# Fitting a nanobody to a Salmonella LuxR-type helix-turn-helix domain

The site on this HTH luxR-type domain-containing protein from Salmonella enterica poses a mixed chemical problem. Its helices present leucines, isoleucines and phenylalanines, bordered by lysines and loop backbone. A binder has to cover the oily surface without stranding the polar groups around it. All structures and binding effects described here were computed, and none were measured.

Target sequence: MNNLAEISSLTPSEKQVLIDLAKGESVQAVANRTGKSIKTISTQKRMAYKKIGVNNDILFIYLLFGI

Starting nanobody (VHH): QVQLQESGGGLVQAGGSLRLSCAASGSTSSTDLAGWYRQAPGKEREFVAGILGKGNPVYADSVKGRFTISRDNAKNTVYLQMNSLKPEDTAVYYCAVREFDVDGTGSILEGLKMYWGQGTQVTVSS

Backbone model:
Amino acid sequence: MNNLAEISSLTPSEKQVLIDLAKGESVQAVANRTGKSIKTISTQKRMAYKKIGVNNDILFIYLLFGI
Amino acid sequence: QVQLQESGGGLVQAGGSLRLSCAASGSTSSTDLAGWYRQAPGKEREFVAGILGKGNPVYADSVKGRFTISRDNAKNTVYLQMNSLKPEDTAVYYCAVREFDVDGTGSILEGLKMYWGQGTQVTVSS
């Protein structure tokens, strides 16, 4: 898949945000748990989404479940 | 590395209920990204329900309101409660999980590995 080929370009922070979201945490929950701002987590999420080829949460969930 | 064992399938009359179980085993196994899929004869395998580690269920439109996915983390088990069953729910039901790579190599390229169970038959008679 093209998305898998681009995953290696993720920064460590972007990868960790995707992992946290894949476990069901909201951006707010990640920010609270890590002590980072919601803006920081949202930006990392947007950059990660762009790199894996999804543009919203629903498409990310579809990717996770192979829909 | 992860092994999945489904149970709870069988024959039931329309309007009836069944509860499927999927027990995960293997060394440090996890059901953080778990789902149920089904395949009827002559049809493609389709998504039924999925659950994330923090309990955010997702359902296919065809089962919404009738099926409930849940998990018991202490038992490493995922459940599918199927109510108001219809003949069109007849299929082999497969449990699946996805894991992120935990080996420390750091690559996520092949880290979203899908593990499948062997399937359990659900037959709904009219």
């Amino acid at each position: 898949m093209n998305n898998l080929a681009e995953i290696s370009s993720l920064t460590p922070s972007e990868k960790q945000v995707l992992i946290d979201l894949a476990k069901g945490e909201s951006v707010q929950a990640v920010a609270n748990r890590t002590g980072k701002s919601i803006k920081t987590i949202s930006t990392q999420k947007r950059m990660a989404y762009k790199k894996i080829g999804v543009n919203n949460d629903i498409l990310f969930i579809y990717l996770l479940f192979g829909i | 590395q992860v092994q999945l064992q489904e149970s709870g399938g069988g024959l039931v009359q329309a309007g009836g209920s069944l509860r499927l179980s999927c027990a995960a085993s293997g060394s440090t196994s996890s059901t953080d990204l778990a789902g149920w899929y089904r395949q009827a004869p002559g049809k493609e395998r389709e998504f039924v329900a999925g659950i994330l580690g923090k309990g955010n269920p997702v359902y296919a439109d065809s089962v919404k309101g009738r099926f409930t996915i849940s998990r018991d983390n202490a038992k490493n088990t995922v459940y599918l409660q199927m109510n108001s069953l219809k003949p069109e729910d007849t299929a082999v039901y497969y449990c699946a999980v996805r894991e992120f790579d935990v080996d420390g190599t750091g690559s996520i390229l092949e880290g979203l590995k899908m593990y499948w169970g062997q399937g359990t038959q659900v037959t709904v008679s009219s």

Numbering runs sequentially along each chain, without an antibody numbering scheme. In the starting model, the binder's CDR2 met target K23 and G24, while framework residues Y37 and F47 lay by target F65. CDR3 reached across to target K15, I19 and A22, with binder R98 hydrogen-bonding to the backbone of target L63 and L64.

Each candidate carried one or more swaps in the binder and was compared with the working design, the best sequence up to that point.

## L33F and G50I

Together, L33F in CDR1 and G50I in CDR2 were predicted to be severely damaging. Binder L33 had rested on target L64, and G50 had only grazed target F65. The candidate had no reliable pose, so crowding by the larger side chains was only an inference, and neither swap could be blamed alone.

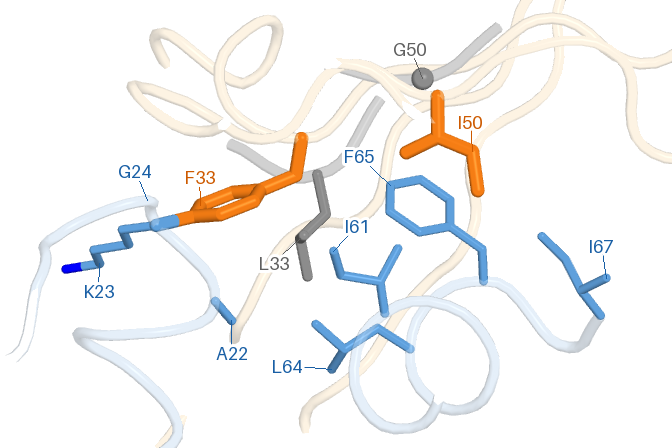
L33F and G50I near target L64 and F65, with old side chains gray, new ones orange and target residues blue. Only one of the repeated predictions is pictured each time, with dashes for its possible hydrogen bonds; the description keeps to bonds found in a majority of the models.

## F100L

The CDR3 swap F100L was predicted to be tolerated, with little change in binding. The phenylalanine had covered target I19 and A22; leucine touched A22 and K23 instead, and binder R98 added contact with target L64. Apparently one nonpolar contact replaced another. The working design kept F100.

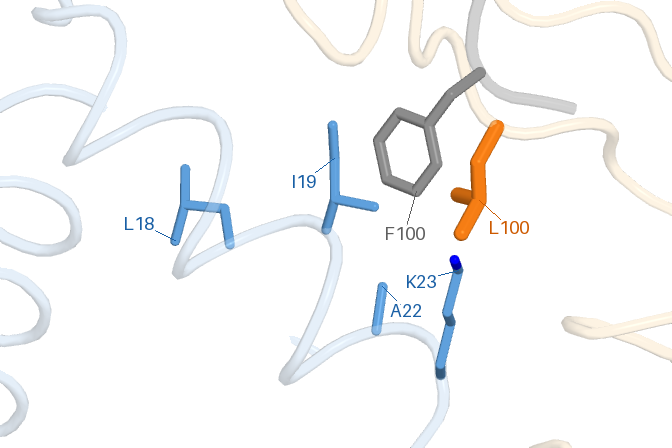
F100L beside target I19, A22 and K23.

## L33Y and L52F

Predicted binding was far weaker with L33Y and L52F. The binder's leucines had contacted target L64 (from position 33) and G24 and F65 (from 52). With both aromatic, the model could not place the nanobody confidently. Either ring, or the combination, might have been too bulky.

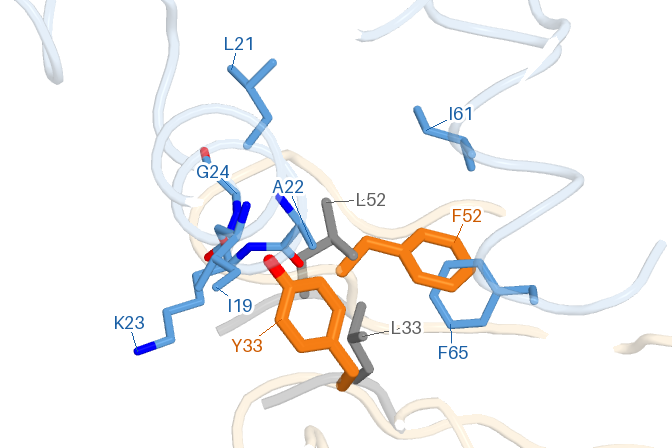
L52F and L33Y laid onto the earlier pose, near target A22, G24 and F65.

## L109Y

L109Y made essentially no difference to predicted binding and was not kept. This CDR3 position went from touching target L4 and A5 to touching N2 and L4, so the larger, more polar ring seemed merely to trade contacts near the target's N-terminus.

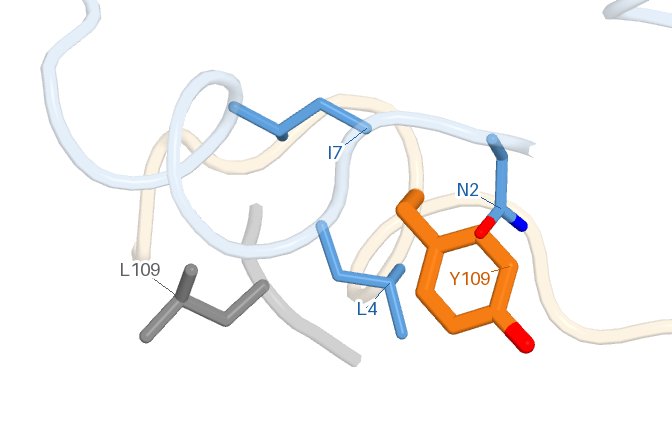
L109Y near target N2, L4 and I7, with the old binder laid onto the new pose.

## G50A, N56I and F100L

The combination of G50A, N56I and F100L was computed to be strongly unfavorable. No trustworthy pose emerged. F100L had been tolerated alone, which pointed toward CDR2: alanine added a methyl group next to target F65, and isoleucine could not reproduce binder N56's side-chain hydrogen bond to the target G24 backbone.

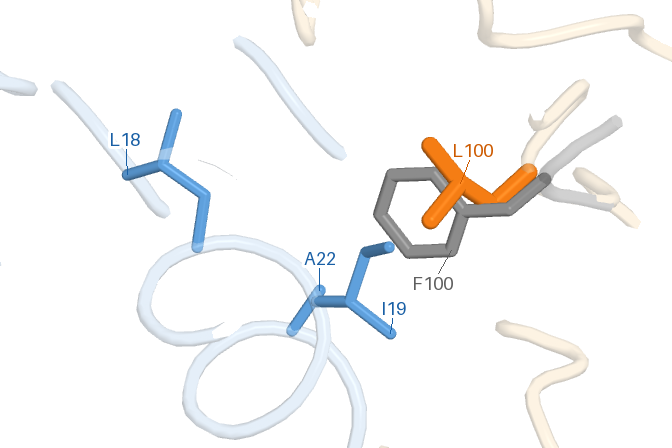
F100L laid onto the earlier pose, beside target L18, I19 and A22.

## N56Y, G106W and I108W

N56Y, G106W and I108W were predicted to be neutral as a set and were left behind. Binder positions 56 and 106 exchanged hydrogen bonds with target G24 and K15 for packing against I61 and L18, respectively. Binder I108 had contacted target I7 and I19, but tryptophan only brushed I19. Gains and losses may have cancelled.

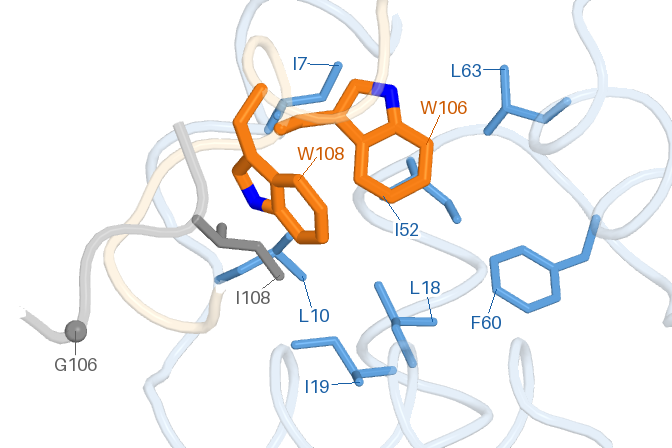
I108W and G106W near target L18 and I19, with the old binder laid onto the new pose.

## L109M

With L109M, predicted binding stayed about level, and leucine was retained. The flexible methionine lay against target L63 rather than L4 and A5. As with tyrosine, changing partners brought no advantage, suggesting that this part of CDR3 was loosely constrained.

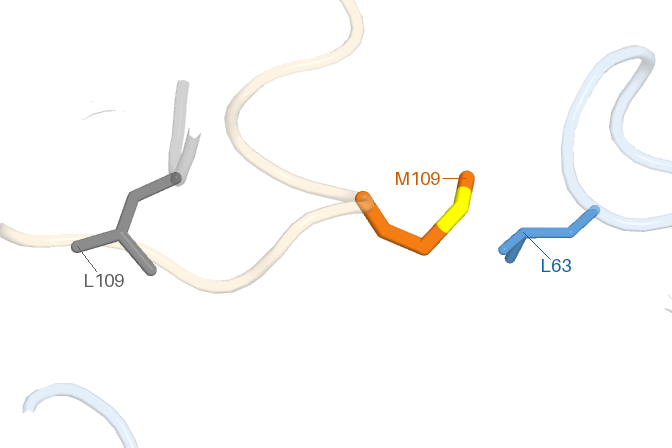
L109M beside target L63, with the old binder laid onto the new pose.

## K54N and M114F

K54N in CDR2 and M114F in CDR3 were predicted to improve binding, and this candidate became the working design. Binder N54 kept the lysine's backbone hydrogen bond with target K23 and its contact with G24, and added a hydrogen bond to the G24 backbone. Binder M114 had lacked a steady partner, whereas F114 met target F65. Elsewhere, binder T31 reached target K23 and binder L52 lost G24.

A short amide suits exposed backbone, and a phenyl ring suits an aromatic neighbor. Either could have supplied the gain.

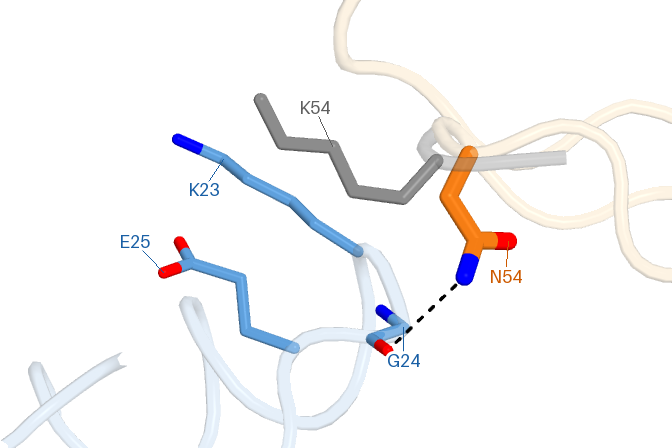
K54N beside target K23, G24 and E25.

## I108F

I108F was predicted to be tolerated but no better, so isoleucine stayed. In the working design, binder I108 now lay against target L10, L18 and I19. Phenylalanine gave up L10 and added F60 and L64, while binder R98 gained a hydrogen bond to the target L63 backbone. The contacts did not explain why this brought no benefit.

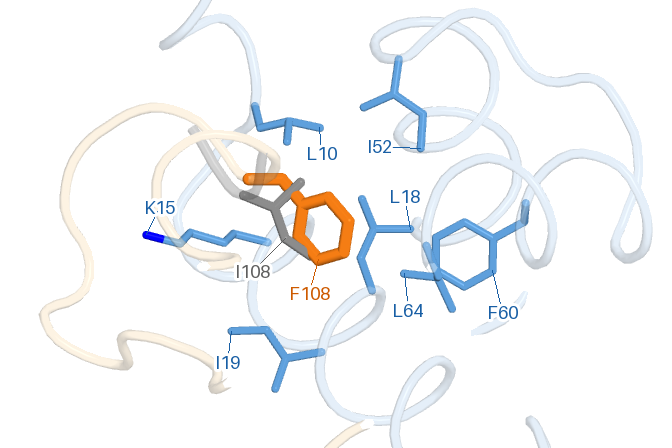
I108F among target L10, L18, I19, F60 and L64.

## G50D, F100Y and I108V

G50D, F100Y and I108V were predicted to destabilize the complex greatly. The pose was too uncertain to read. Aspartate would put a charge beside target F65, tyrosine a hydroxyl near I19 and A22, and valine less bulk against L10, L18 and I19. Any could have contributed, although replacing binder G50 was a recurring suspect.

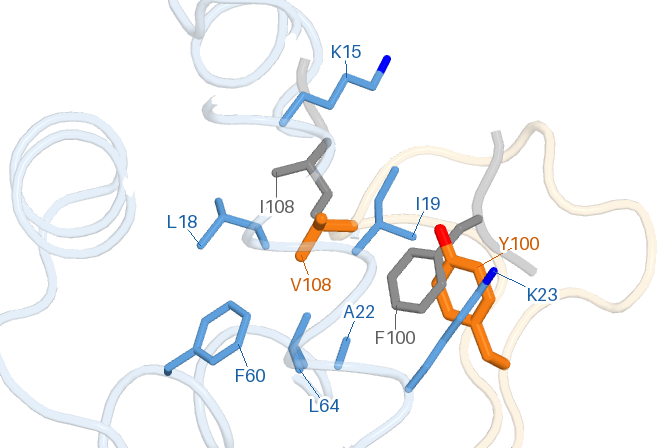
I108V and F100Y near target L18, I19 and A22.

## T31D, L52F and I108G

Predicted binding was stronger with T31D, L52F and I108G, and all three were carried forward. In CDR1, D31 kept the threonine's contact with target K23 and added a salt bridge. Binder L52 had touched target I61 and F65; F52 spanned A22, K23, G24, L64 and F65. Binder G108 surrendered the isoleucine's packing, scarcely reaching target I19.

Other binder residues picked up target contacts: R98 with the L63 backbone, L109 with L18, and F114 with G66. The charge pair and broader ring coverage plausibly outweighed the lost isoleucine, though no swap was isolated here.

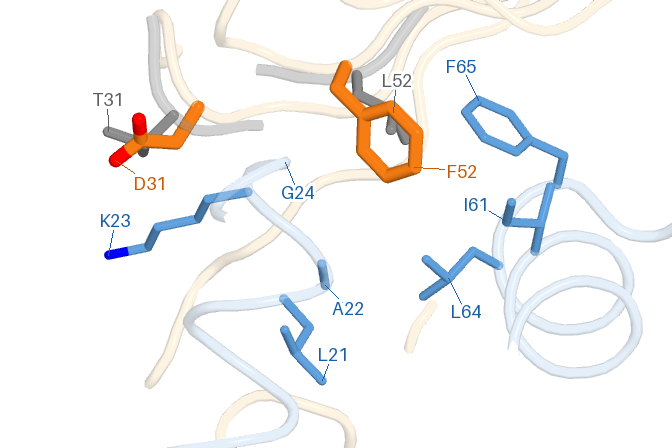
L52F and T31D near target A22, K23, G24, L64 and F65.

## L33F and N54K

Pairing L33F with N54K was computed to be highly unfavorable. No dependable pose remained. Lysine would forfeit the asparagine's side-chain bond to target G24, but it had been compatible with a well-defined complex at the start. That made the ring replacing binder L33, against target L64 and F65, the likelier problem.

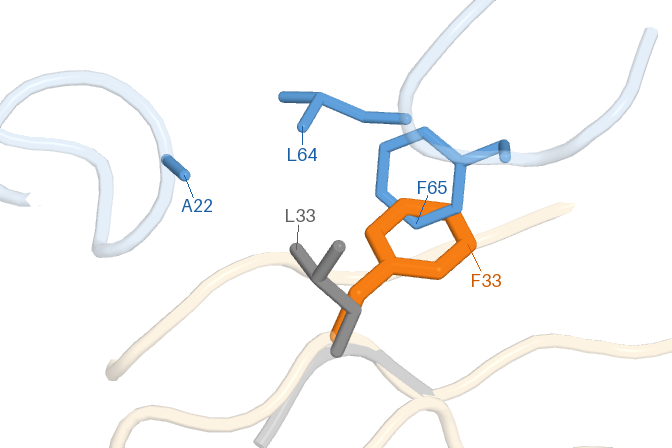
L33F laid onto the earlier pose, near target A22, L64 and F65.

## L33M

L33M alone was predicted to impair binding severely. Methionine still touched target L64 and F65, just as leucine had, so the contacts did not account for the loss. Together with the phenylalanine and tyrosine candidates, this suggested that the spot needed leucine's compact, branched shape and that hydrophobicity was not enough.

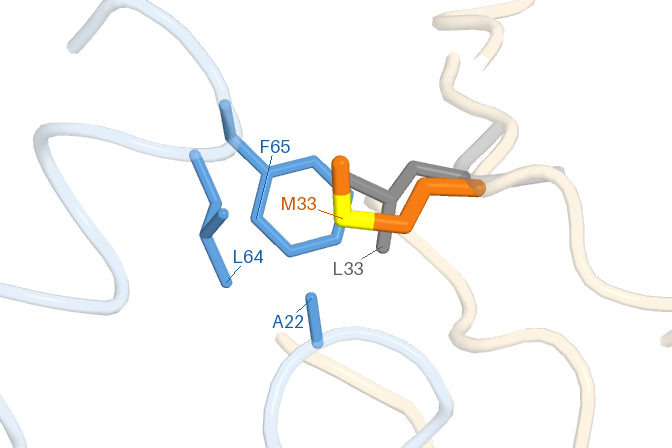
L33M against target A22, L64 and F65.

## F52L and L109F

F52L with L109F gave weaker predicted binding. Binder L52 retained target G24 and F65 and gained I61, but lost A22, K23 and L64. Binder position 109 extended from target L18 to I7 and I19 as well, while binder F114 lost target G66. Since earlier swaps at 109 had been neutral, removing the ring at 52 was the more probable cause.

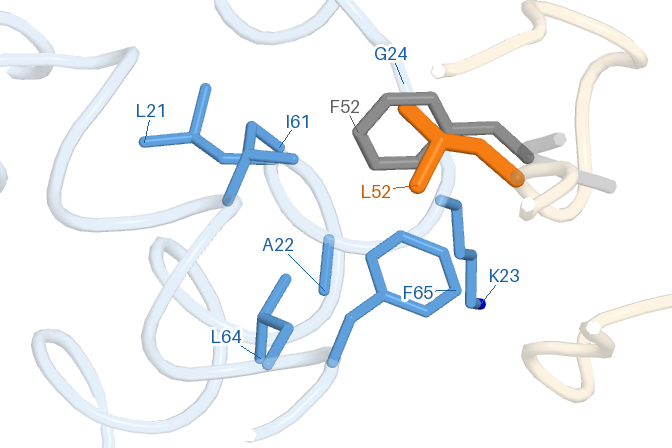
F52L near target A22, K23, G24, I61 and F65.

## G108F

G108F was predicted to be advantageous and joined the working design. Where glycine had hardly reached target I19, phenylalanine nestled against L18, I19, A22 and F60. Binder D101 gained a salt bridge with target K15, binder L109 moved from target L18 to I52 and L63, and binder F114 lost target F65.

The ring probably filled a vacant hydrophobic patch and helped settle CDR3. Its earlier neutral result had been against isoleucine, which already occupied that region, and in a different background.

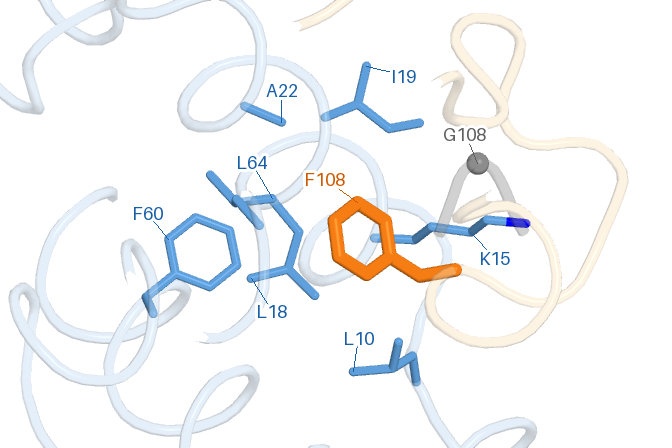
G108F among target L18, I19, A22 and F60, with the old binder laid onto the new pose.

## G50R and F108W

G50R and F108W together were predicted to be very damaging, and left the pose unresolved. Arginine would bring a long, charged side chain next to target F65, while tryptophan might overfill the patch around L18, I19, A22 and F60. An earlier neutral candidate had included W108, so suspicion fell more on R50.

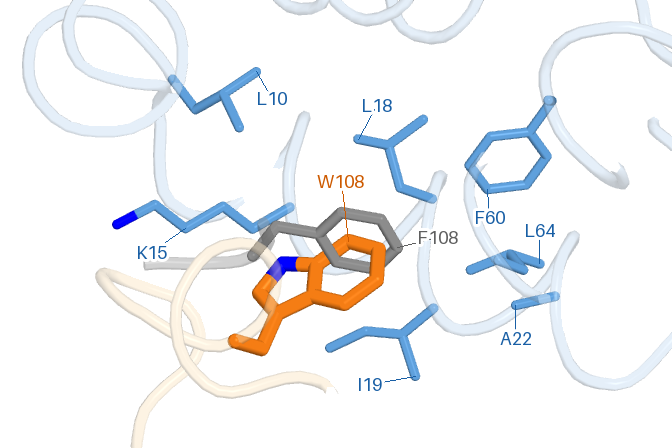
F108W near target L18, I19, A22 and F60.

## N54K, R98L and F100L

Predicted binding became much weaker with N54K, R98L and F100L. The model found no convincing arrangement. Two swaps removed side chains that had hydrogen-bonded to target backbone, binder N54 at G24 and binder R98 at L63 and L64. The third shrank the cover over target I19, A22 and K23. Losing both polar anchors was a plausible but unproven explanation.

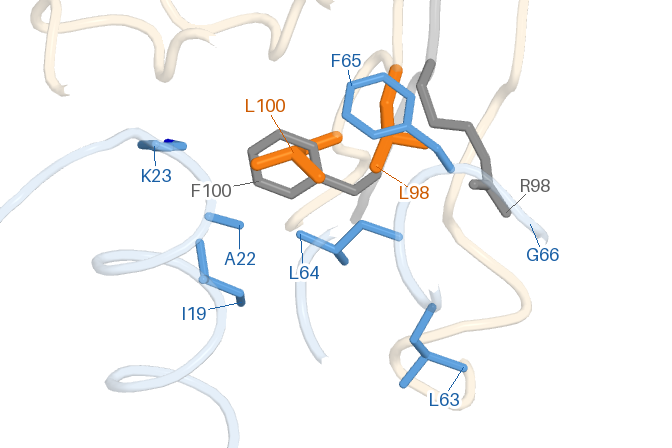
F100L and R98L near target I19, A22, L63 and L64.

## G50V

By itself, G50V was computed to be strongly unfavorable. Valine pressed against target I61 and F65, where glycine had only skimmed F65, and the pose shifted. Binder Y37 gained packing with target Y62, F65 and I67 but lost its hydrogen bond to the F65 backbone. Binder F47 lost target F65, and binder D31 lost packing against target K23.

The added side chain seemed to act as a wedge. A need for empty space here would also fit the candidates carrying isoleucine, alanine, aspartate and arginine.

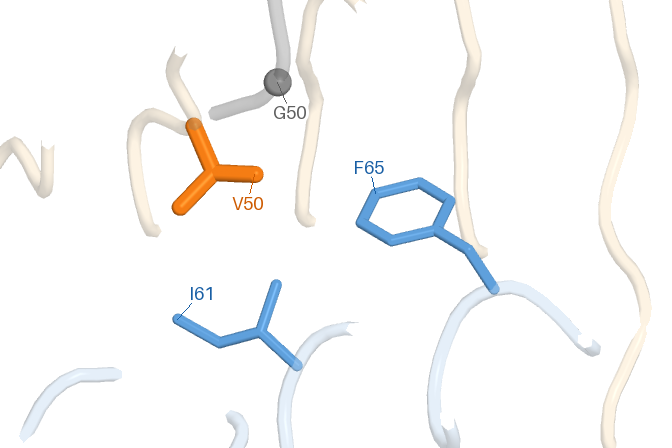
G50V against target I61 and F65.

## F52I, R98I and F100L

F52I, R98I and F100L were predicted to impair binding, and the working design stood. Isoleucine at binder position 52 reached only target I61 and F65. Binder I98 touched target F65 in place of arginine's backbone hydrogen bonds, and L100 lost target I19.

Binder N54 and N56 also lost their bonds to target G24. New contacts from binder L112 to target L64 and binder F114 to target F65 apparently could not compensate.

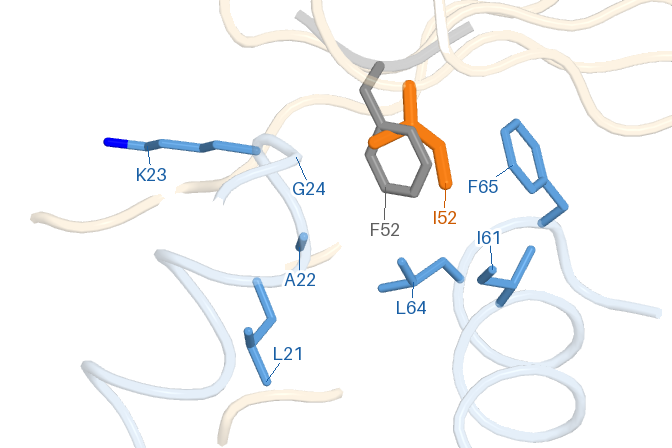
F52I near target A22, K23, G24, I61 and F65.

## What the predictions favor against this target

The best design overall was the G108F candidate, which differed from the start by T31D, L52F, K54N, I108F and M114F. Its predicted binding was far stronger, and its interface was modelled with confidence.

Final sequence: QVQLQESGGGLVQAGGSLRLSCAASGSTSSDDLAGWYRQAPGKEREFVAGIFGNGNPVYADSVKGRFTISRDNAKNTVYLQMNSLKPEDTAVYYCAVREFDVDGTGSFLEGLKFYWGQGTQVTVSS

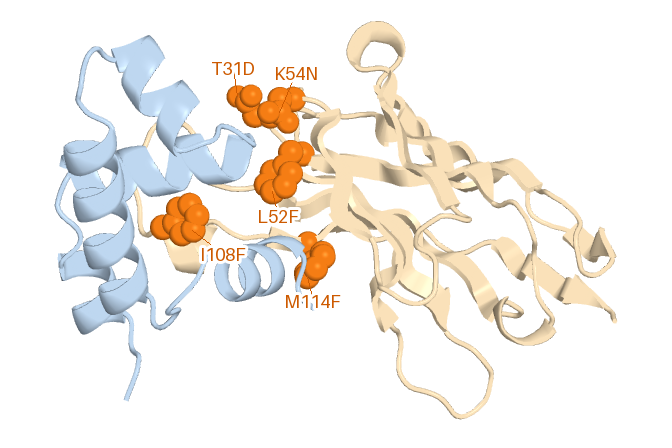
The final complex, with the target pale blue, the binder pale orange and side chains that differ from the start as orange spheres.

The predictions favored broad hydrophobic coverage in two places. Binder F52 bridged target A22–G24 and L64–F65, and both candidates that made it aliphatic again fared worse, though each carried other swaps. Binder F108 covered target L18, I19, A22 and F60, outperforming glycine, although isoleucine had matched phenylalanine earlier. Binder F47 and F100 added further cover, with leucine tolerated at 100 when tested alone. Position 109 accepted several side chains, and F114's contribution was never separated from N54's.

Around this surface, the models favored matched polar groups. Binder D31 and D101 paired with target K23 and K15, while binder Y37, N54, N56 and R98 hydrogen-bonded to target backbone. Their individual contributions were not isolated, and one neutral candidate did without N56.

The clearest predicted restrictions lay beside target L64 and F65, where every candidate that replaced binder L33 or G50 fared far worse. The predictions favored keeping leucine at 33 and glycine at 50, and avoiding added bulk there or a hydrophobic replacement for R98.